# Shaping a nanobody against a Rieske protein

The target is a Rieske (2Fe-2S) protein from Actinomycetota, or possibly one domain of it. The site spans several strands, adjoining loops and part of a helix, mixing acidic and nonpolar side chains.

Target sequence: MTWHDAGAVSQLESEGRVVTRVAGREIGVVRGPDGELHGIRNRCPHHGGPLCFGTVRERLVGNPGRYEPSGRLVLHCPWHGWEFDLASGVCVDEPTMRAAVYAVRIEDGRVFVDA

Starting nanobody (VHH): QVQLQESGGGLVQPGGSLRLSCAASGDTSNIYIMGWYRQAPGHQRELVAVKTLYDFTNYTESVKGRFTISRDNARKMVYLQMNSLKPEDTAVYYCNAKDARRYTPGNRAEKYWGQGTQVTVSS

Co-folded model of the target and the binder:
Amino acid sequence: MTWHDAGAVSQLESEGRVVTRVAGREIGVVRGPDGELHGIRNRCPHHGGPLCFGTVRERLVGNPGRYEPSGRLVLHCPWHGWEFDLASGVCVDEPTMRAAVYAVRIEDGRVFVDA
Amino acid sequence: QVQLQESGGGLVQPGGSLRLSCAASGDTSNIYIMGWYRQAPGHQRELVAVKTLYDFTNYTESVKGRFTISRDNARKMVYLQMNSLKPEDTAVYYCNAKDARRYTPGNRAEKYWGQGTQVTVSS
């Protein structure tokens, strides 16, 4: 278990994300609309796009005309639009495709990732 | 072990106001996020408002400008001021708290829920 300082909580809260390099990898911490923090690699498994700079949104459930919030968050890759479950890193439409996810914690106003 | 107790729900006419309160007790030293969710019959529970220990706040779109979340970190309290209430705000409102000490891969933060308080907006 190796915790790495990923940045100030104040920066994360104001910008919605922080990205740092850890052991040769870019790893981000992304904030959801509910304030939860999610550690995920800043590399889309499709073609290497900057996944952590994608849009976070909540998946809707139901039928056309009656969609409702599901409580499940996805991260939308900015290059080709692939969606990844923010908690698991699993691609919604291609379950064999997965972005790496990391444990996160806050201590003394700093955000840490376990990589 | 965190316990959450809501209060302040009730019956109110359209256009009226209510203030919800939630007190956290127990092992509260690591609570990062407090907030309010609601669930109407036949619907999924949805986020209403959230406030972190620092300065981040967010609201669901349908309540922006009408609802205000506030938090007293010393007393471990969170409040929801609900103004200009509408019938579609009718729901059970739940207090929520999340511990940010550890998010393991594939797991969410430890979450705690209150029992809920009914808000009914009708004439």

All structures and binding effects here are predictions, not experimental findings. Numbering is sequential along each chain and follows no antibody scheme. Target residues are labelled as such, and all others are the binder's. Each variant is built on and compared with the baseline, the best design so far.

## 1. G106E

Gly106 in CDR3 grazes target Ala87 and Val101. With glutamate here, predicted binding is about the same, and the baseline stays. Glu106 finds no steady partner, which may be why it adds nothing.

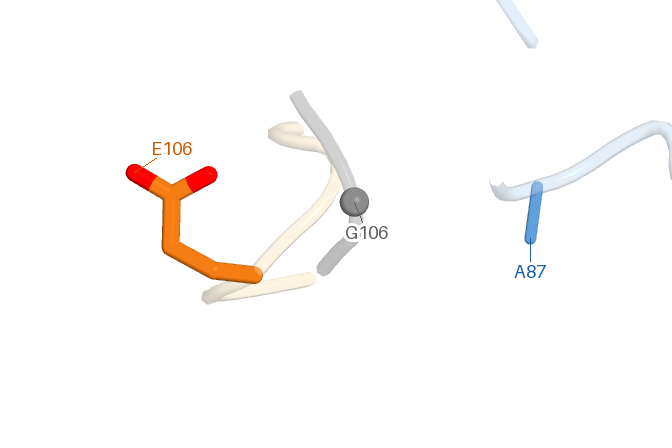
G106E near target Ala87, with the old residue in gray, the new in orange and the target in blue. Each close-up shows one of several predicted models, with close polar atoms joined by dashes; some don't hold up in repeat predictions, and the text doesn't count them.

## 2. N58M

Asn58 in CDR2 hydrogen-bonds to the backbone of target Pro33. Methionine makes predicted binding weaker. It only brushes that proline, and the lost bond probably outweighs a new one from Tyr54 to the backbone of target Gly109.

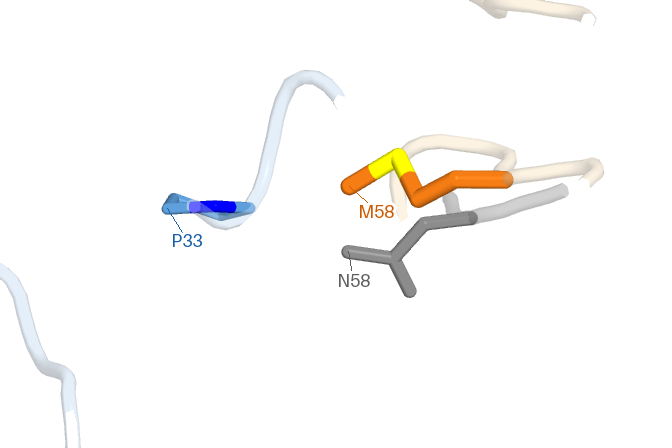
N58M beside target Pro33.

## 3. F56W

Phe56 in CDR2 rests against target Glu13, Arg31 and Gly35, and its backbone hydrogen-bonds to that glutamate. Predicted binding hardly moves, so the change is set aside. Trp56 keeps the bond but trades packing against target Glu13 for Pro33, while Ile33 and Leu47 lose contacts. Gains and losses may cancel.

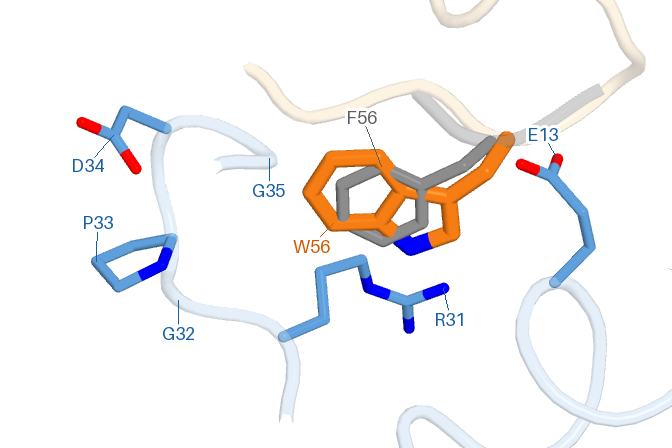
F56W with target Glu13 and Arg31 through Gly35.

## 4. Y103N + R108N

In CDR3, Tyr103 lies against target Glu36, Leu37 and Val104, sharing a backbone hydrogen bond with the valine. Arg108 skims target Glu36. Predicted binding is similar, and neither change is kept. Both asparagines make only faint contacts, which leaves unexplained why losing the ring and bond costs so little.

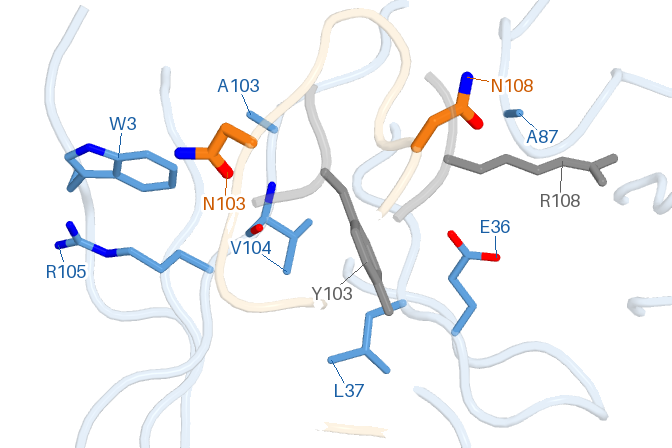
Y103N + R108N with target residues including Glu36, Leu37 and Val104.

## 5. F56D

Aspartate replaces the Phe56 ring that meets target Glu13, Arg31 and Gly35. Predicted binding is far weaker, and no reliable pose emerges. Removing aromatic packing while placing a negative charge near target Glu13 is a likely cause.

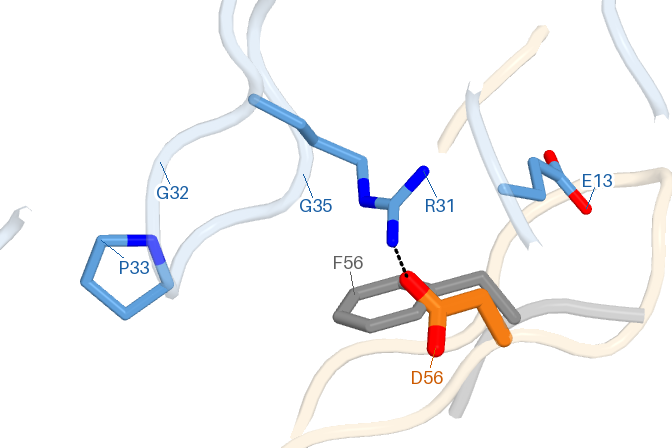
F56D with target Glu13, Arg31, Pro33 and Gly35.

## 6. I33E + R102G

Ile33 in CDR1 sits against target Gly35 and Glu36, while Arg102 in CDR3 just reaches target Val104 and Arg105. The pair gives much weaker predicted binding. The nanobody cannot be placed with confidence. Adding an acid and removing a base plausibly causes repulsion at this acidic site, though the two effects are not separated here.

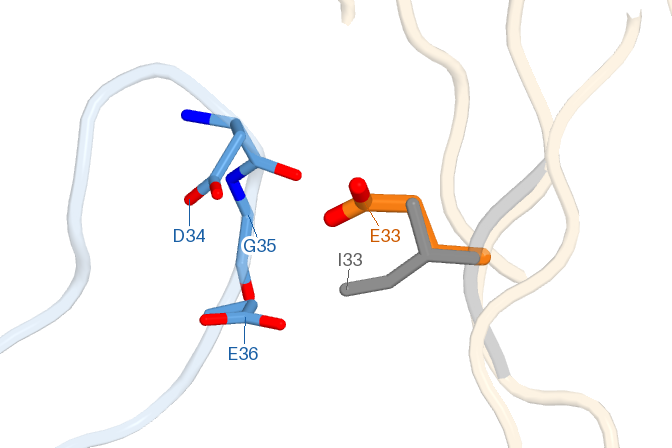
I33E, overlaid on the baseline pose, with target Asp34, Gly35 and Glu36.

## 7. T52V + Y103F

Thr52 in CDR2 touches and hydrogen-bonds to target Glu13; Tyr103 covers target Glu36, Leu37 and Val104. Predicted binding comes out weaker. Phe103 preserves the tyrosine's contacts, but Val52 has no hydroxyl to bond with, and Phe56 stops packing against target Glu13. Position 52 is therefore the likelier cause.

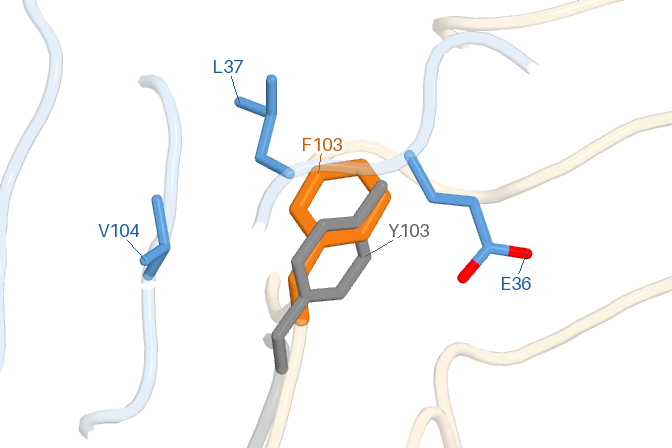
Y103F with target Glu36, Leu37 and Val104.

## 8. F56W + Y103F

Two rings change together: Phe56, against target Glu13, Arg31 and Gly35, and Tyr103, against target Glu36, Leu37 and Val104. Predicted binding is stronger, and this variant becomes the baseline.

Trp56 keeps its backbone bond and rests on target Arg31 and Gly35, while Phe103 retains the tyrosine's contacts. Tyr32 and Ile33 lose some packing, so the contacts do not explain the gain. Since F56W alone is neutral and Y103F is untested alone, the credit goes to the pair.

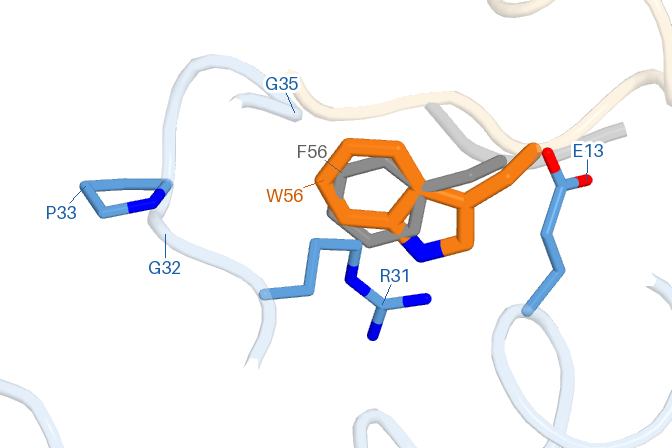
F56W among target Glu13, Arg31, Pro33 and Gly35.

## 9. W56N + F103L

Smaller residues replace Trp56, against target Arg31 and Gly35, and Phe103, against target Glu36, Leu37 and Val104. The result is far weaker predicted binding. Asn56 bonds to the backbone of target Glu13 without packing, and Leu103 holds only target Val104. The lost aromatic surface probably outweighs a new bond from the Ala109 backbone to target Glu36.

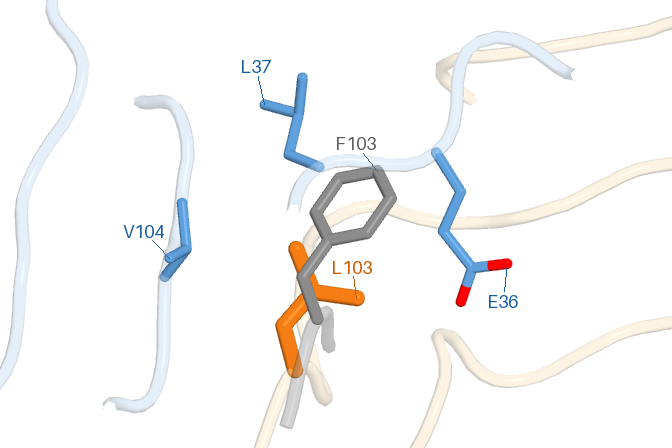
F103L with target Glu36, Leu37 and Val104.

## 10. A100G + T104N

In CDR3, Ala100 bonds backbone to backbone with target Ile106, and Thr104 grazes target Ala103. Predicted binding grows stronger, so both changes join the baseline.

The new residues keep those contacts. Elsewhere, Ile33 regains target Glu36, and Arg102 now leans on target Trp3 and forms a salt bridge with target Asp114. The loop may settle more favorably, but neither change can be credited alone.

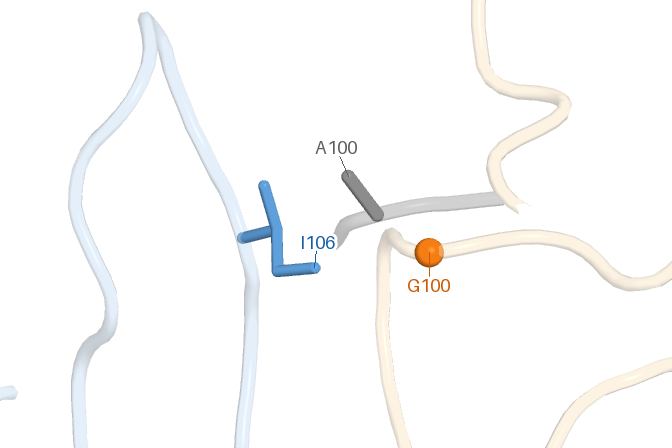
A100G beside target Ile106.

## 11. R108K

Arg108 now rests against target Glu36. Lysine leaves predicted binding essentially unchanged and is not adopted. It has no lasting target contact, suggesting that the arginine's packing contributes little.

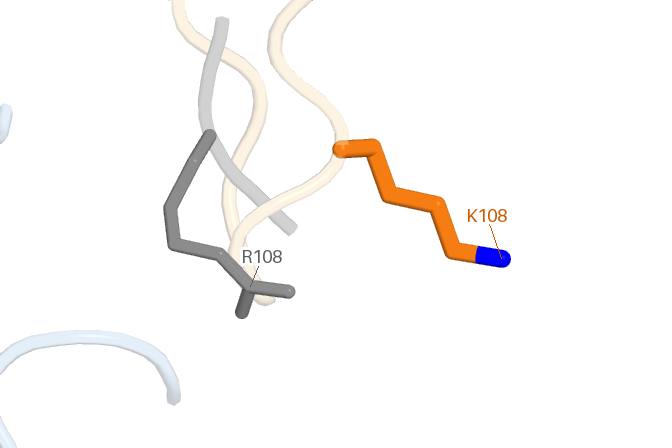
R108K, with the old binder overlaid on the new pose and no target residue near enough to draw.

## 12. D55G + G100A

Asp55 in CDR2 lightly touches target Glu13, and Gly100 has the backbone bond to target Ile106. Predicted binding stays level, and the baseline stands. Both contacts survive, although Tyr54 loses the hold it has in the baseline on target Gly109. A backbone bond needs no particular side chain, which may explain why either small residue serves at position 100.

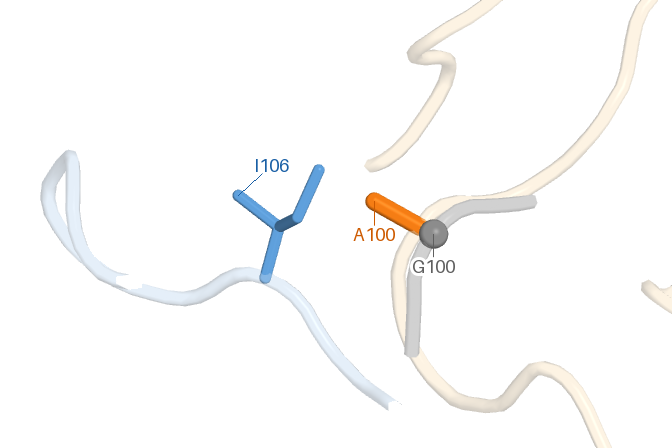
G100A beside target Ile106.

## 13. Y32L

Tyr32 in CDR1 hydrogen-bonds to target Glu13 and lies against target Leu37 and Ile106. With leucine, predicted binding is weaker. Leu32 keeps only target Ile106, Thr52 lets go of target Glu13, and Tyr54 loses its bond to target Gly109. The tyrosine's ring and hydroxyl seem to support a wider polar network.

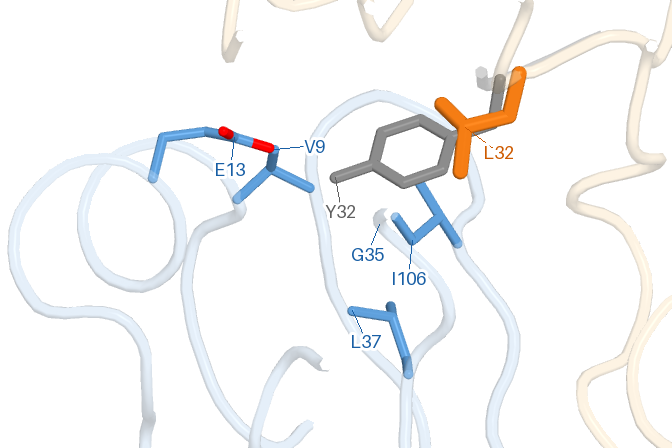
Y32L with target residues including Glu13, Leu37 and Ile106.

## 14. I33V + T52Q

Ile33 contacts target Gly35 and Glu36, and Thr52 bonds to target Glu13. Predicted binding becomes much weaker. The pose shifts, Val33 makes only glancing contacts, and Gln52 still touches the target's Glu13 but bonds to its Gly35 backbone. Tyr32 and Tyr54 lose their hydrogen bonds too. Side-chain length likely matters at one or both positions.

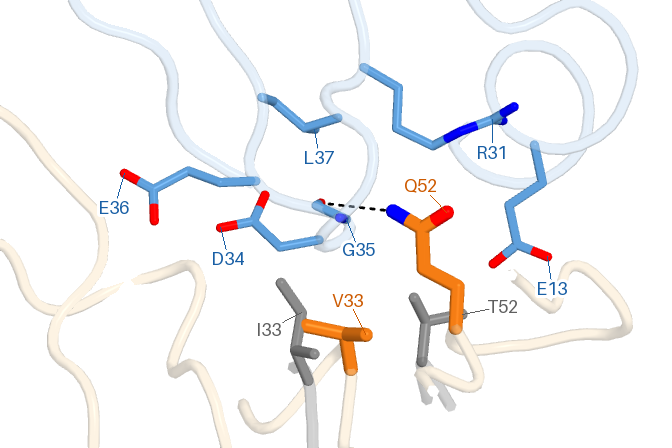
I33V + T52Q with target Glu13, Arg31 and Asp34 through Leu37.

## 15. R102G

Arg102 meets target Trp3 and pairs with target Asp114. Removing its side chain makes little difference to predicted binding, and the baseline is retained. Gly102 merely brushes target Val104, so the salt bridge appears dispensable. This points toward I33E as the trouble in variant 6, although the baseline differs.

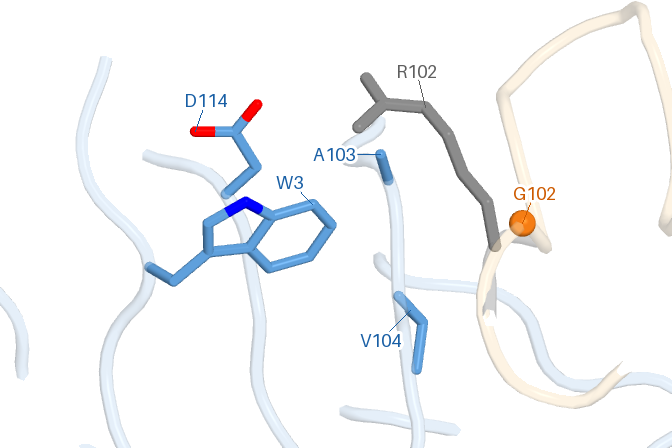
R102G with target Trp3, Ala103, Val104 and Asp114.

## 16. R108G

Glycine replaces Arg108, which lies against target Glu36. Stronger predicted binding makes this the new baseline. Gly108 scarcely reaches the glutamate, but the Ala109 backbone now bonds to it, and Arg102 gains packing against target Ala103. A small, flexible residue may let the main chain approach more closely.

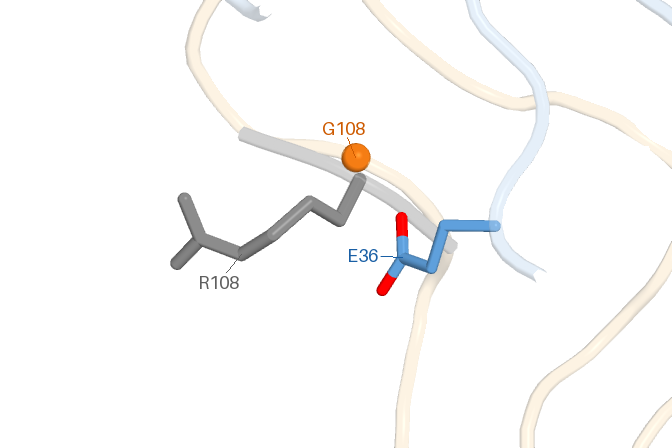
R108G beside target Glu36.

## 17. F103Y + P105R

Phe103 covers target Glu36, Leu37 and Val104, while Pro105 fits against target Val101, Tyr102 and Ala103. Predicted binding is far weaker. Tyr103 keeps the packing but loses the backbone bond to target Val104. Arg105 reaches target Met1, Val101 and Tyr102, bonding to the valine's backbone, while Arg102 loses its contacts. Because tyrosine makes the backbone bond in the starting design, replacing the rigid proline is the likelier disruption.

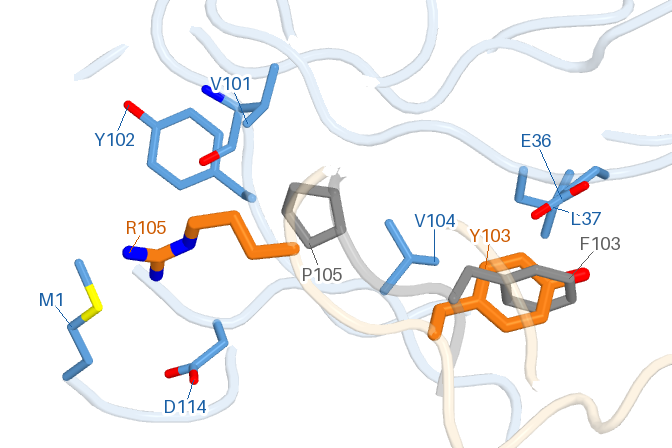
F103Y + P105R with target residues including Met1, Glu36, Val101 and Val104.

## What this target wants from a binder

The best design is variant 16, carrying F56W + A100G + Y103F + T104N + R108G. Its modelled interface is confident, and its predicted binding is far stronger than the starting design's.

Final sequence: QVQLQESGGGLVQPGGSLRLSCAASGDTSNIYIMGWYRQAPGHQRELVAVKTLYDWTNYTESVKGRFTISRDNARKMVYLQMNSLKPEDTAVYYCNAKDGRRFNPGNGAEKYWGQGTQVTVSS

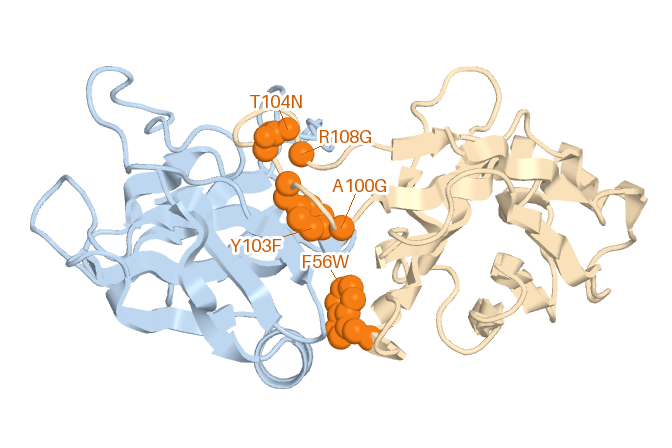
The final complex, with the target pale blue, the binder pale orange and side chains that differ from the start as orange spheres.

In CDR1 and CDR2, the predictions favor hydroxyl groups at Tyr32 and Thr52 for target Glu13, an amide at Asn58 for the backbone of target Pro33, nonpolar Ile33 against target Gly35, and an aromatic ring at position 56.

In CDR3, they favor backbone bonds to target Val104, Ile106 and Glu36, with a small residue at 100, proline at 105 and glycine at 108. Phe103 helps in combination with Trp56, as does Asn104 with Gly100. Neither Arg102 nor Arg108 appears necessary.

The predictions argue against an acid at 56 and probably at 33, against nonpolar replacements at 32, 52 and 58, and against removing both rings at 56 and 103. Long side chains at 52 and 105 also look risky, though each is tested only alongside another change.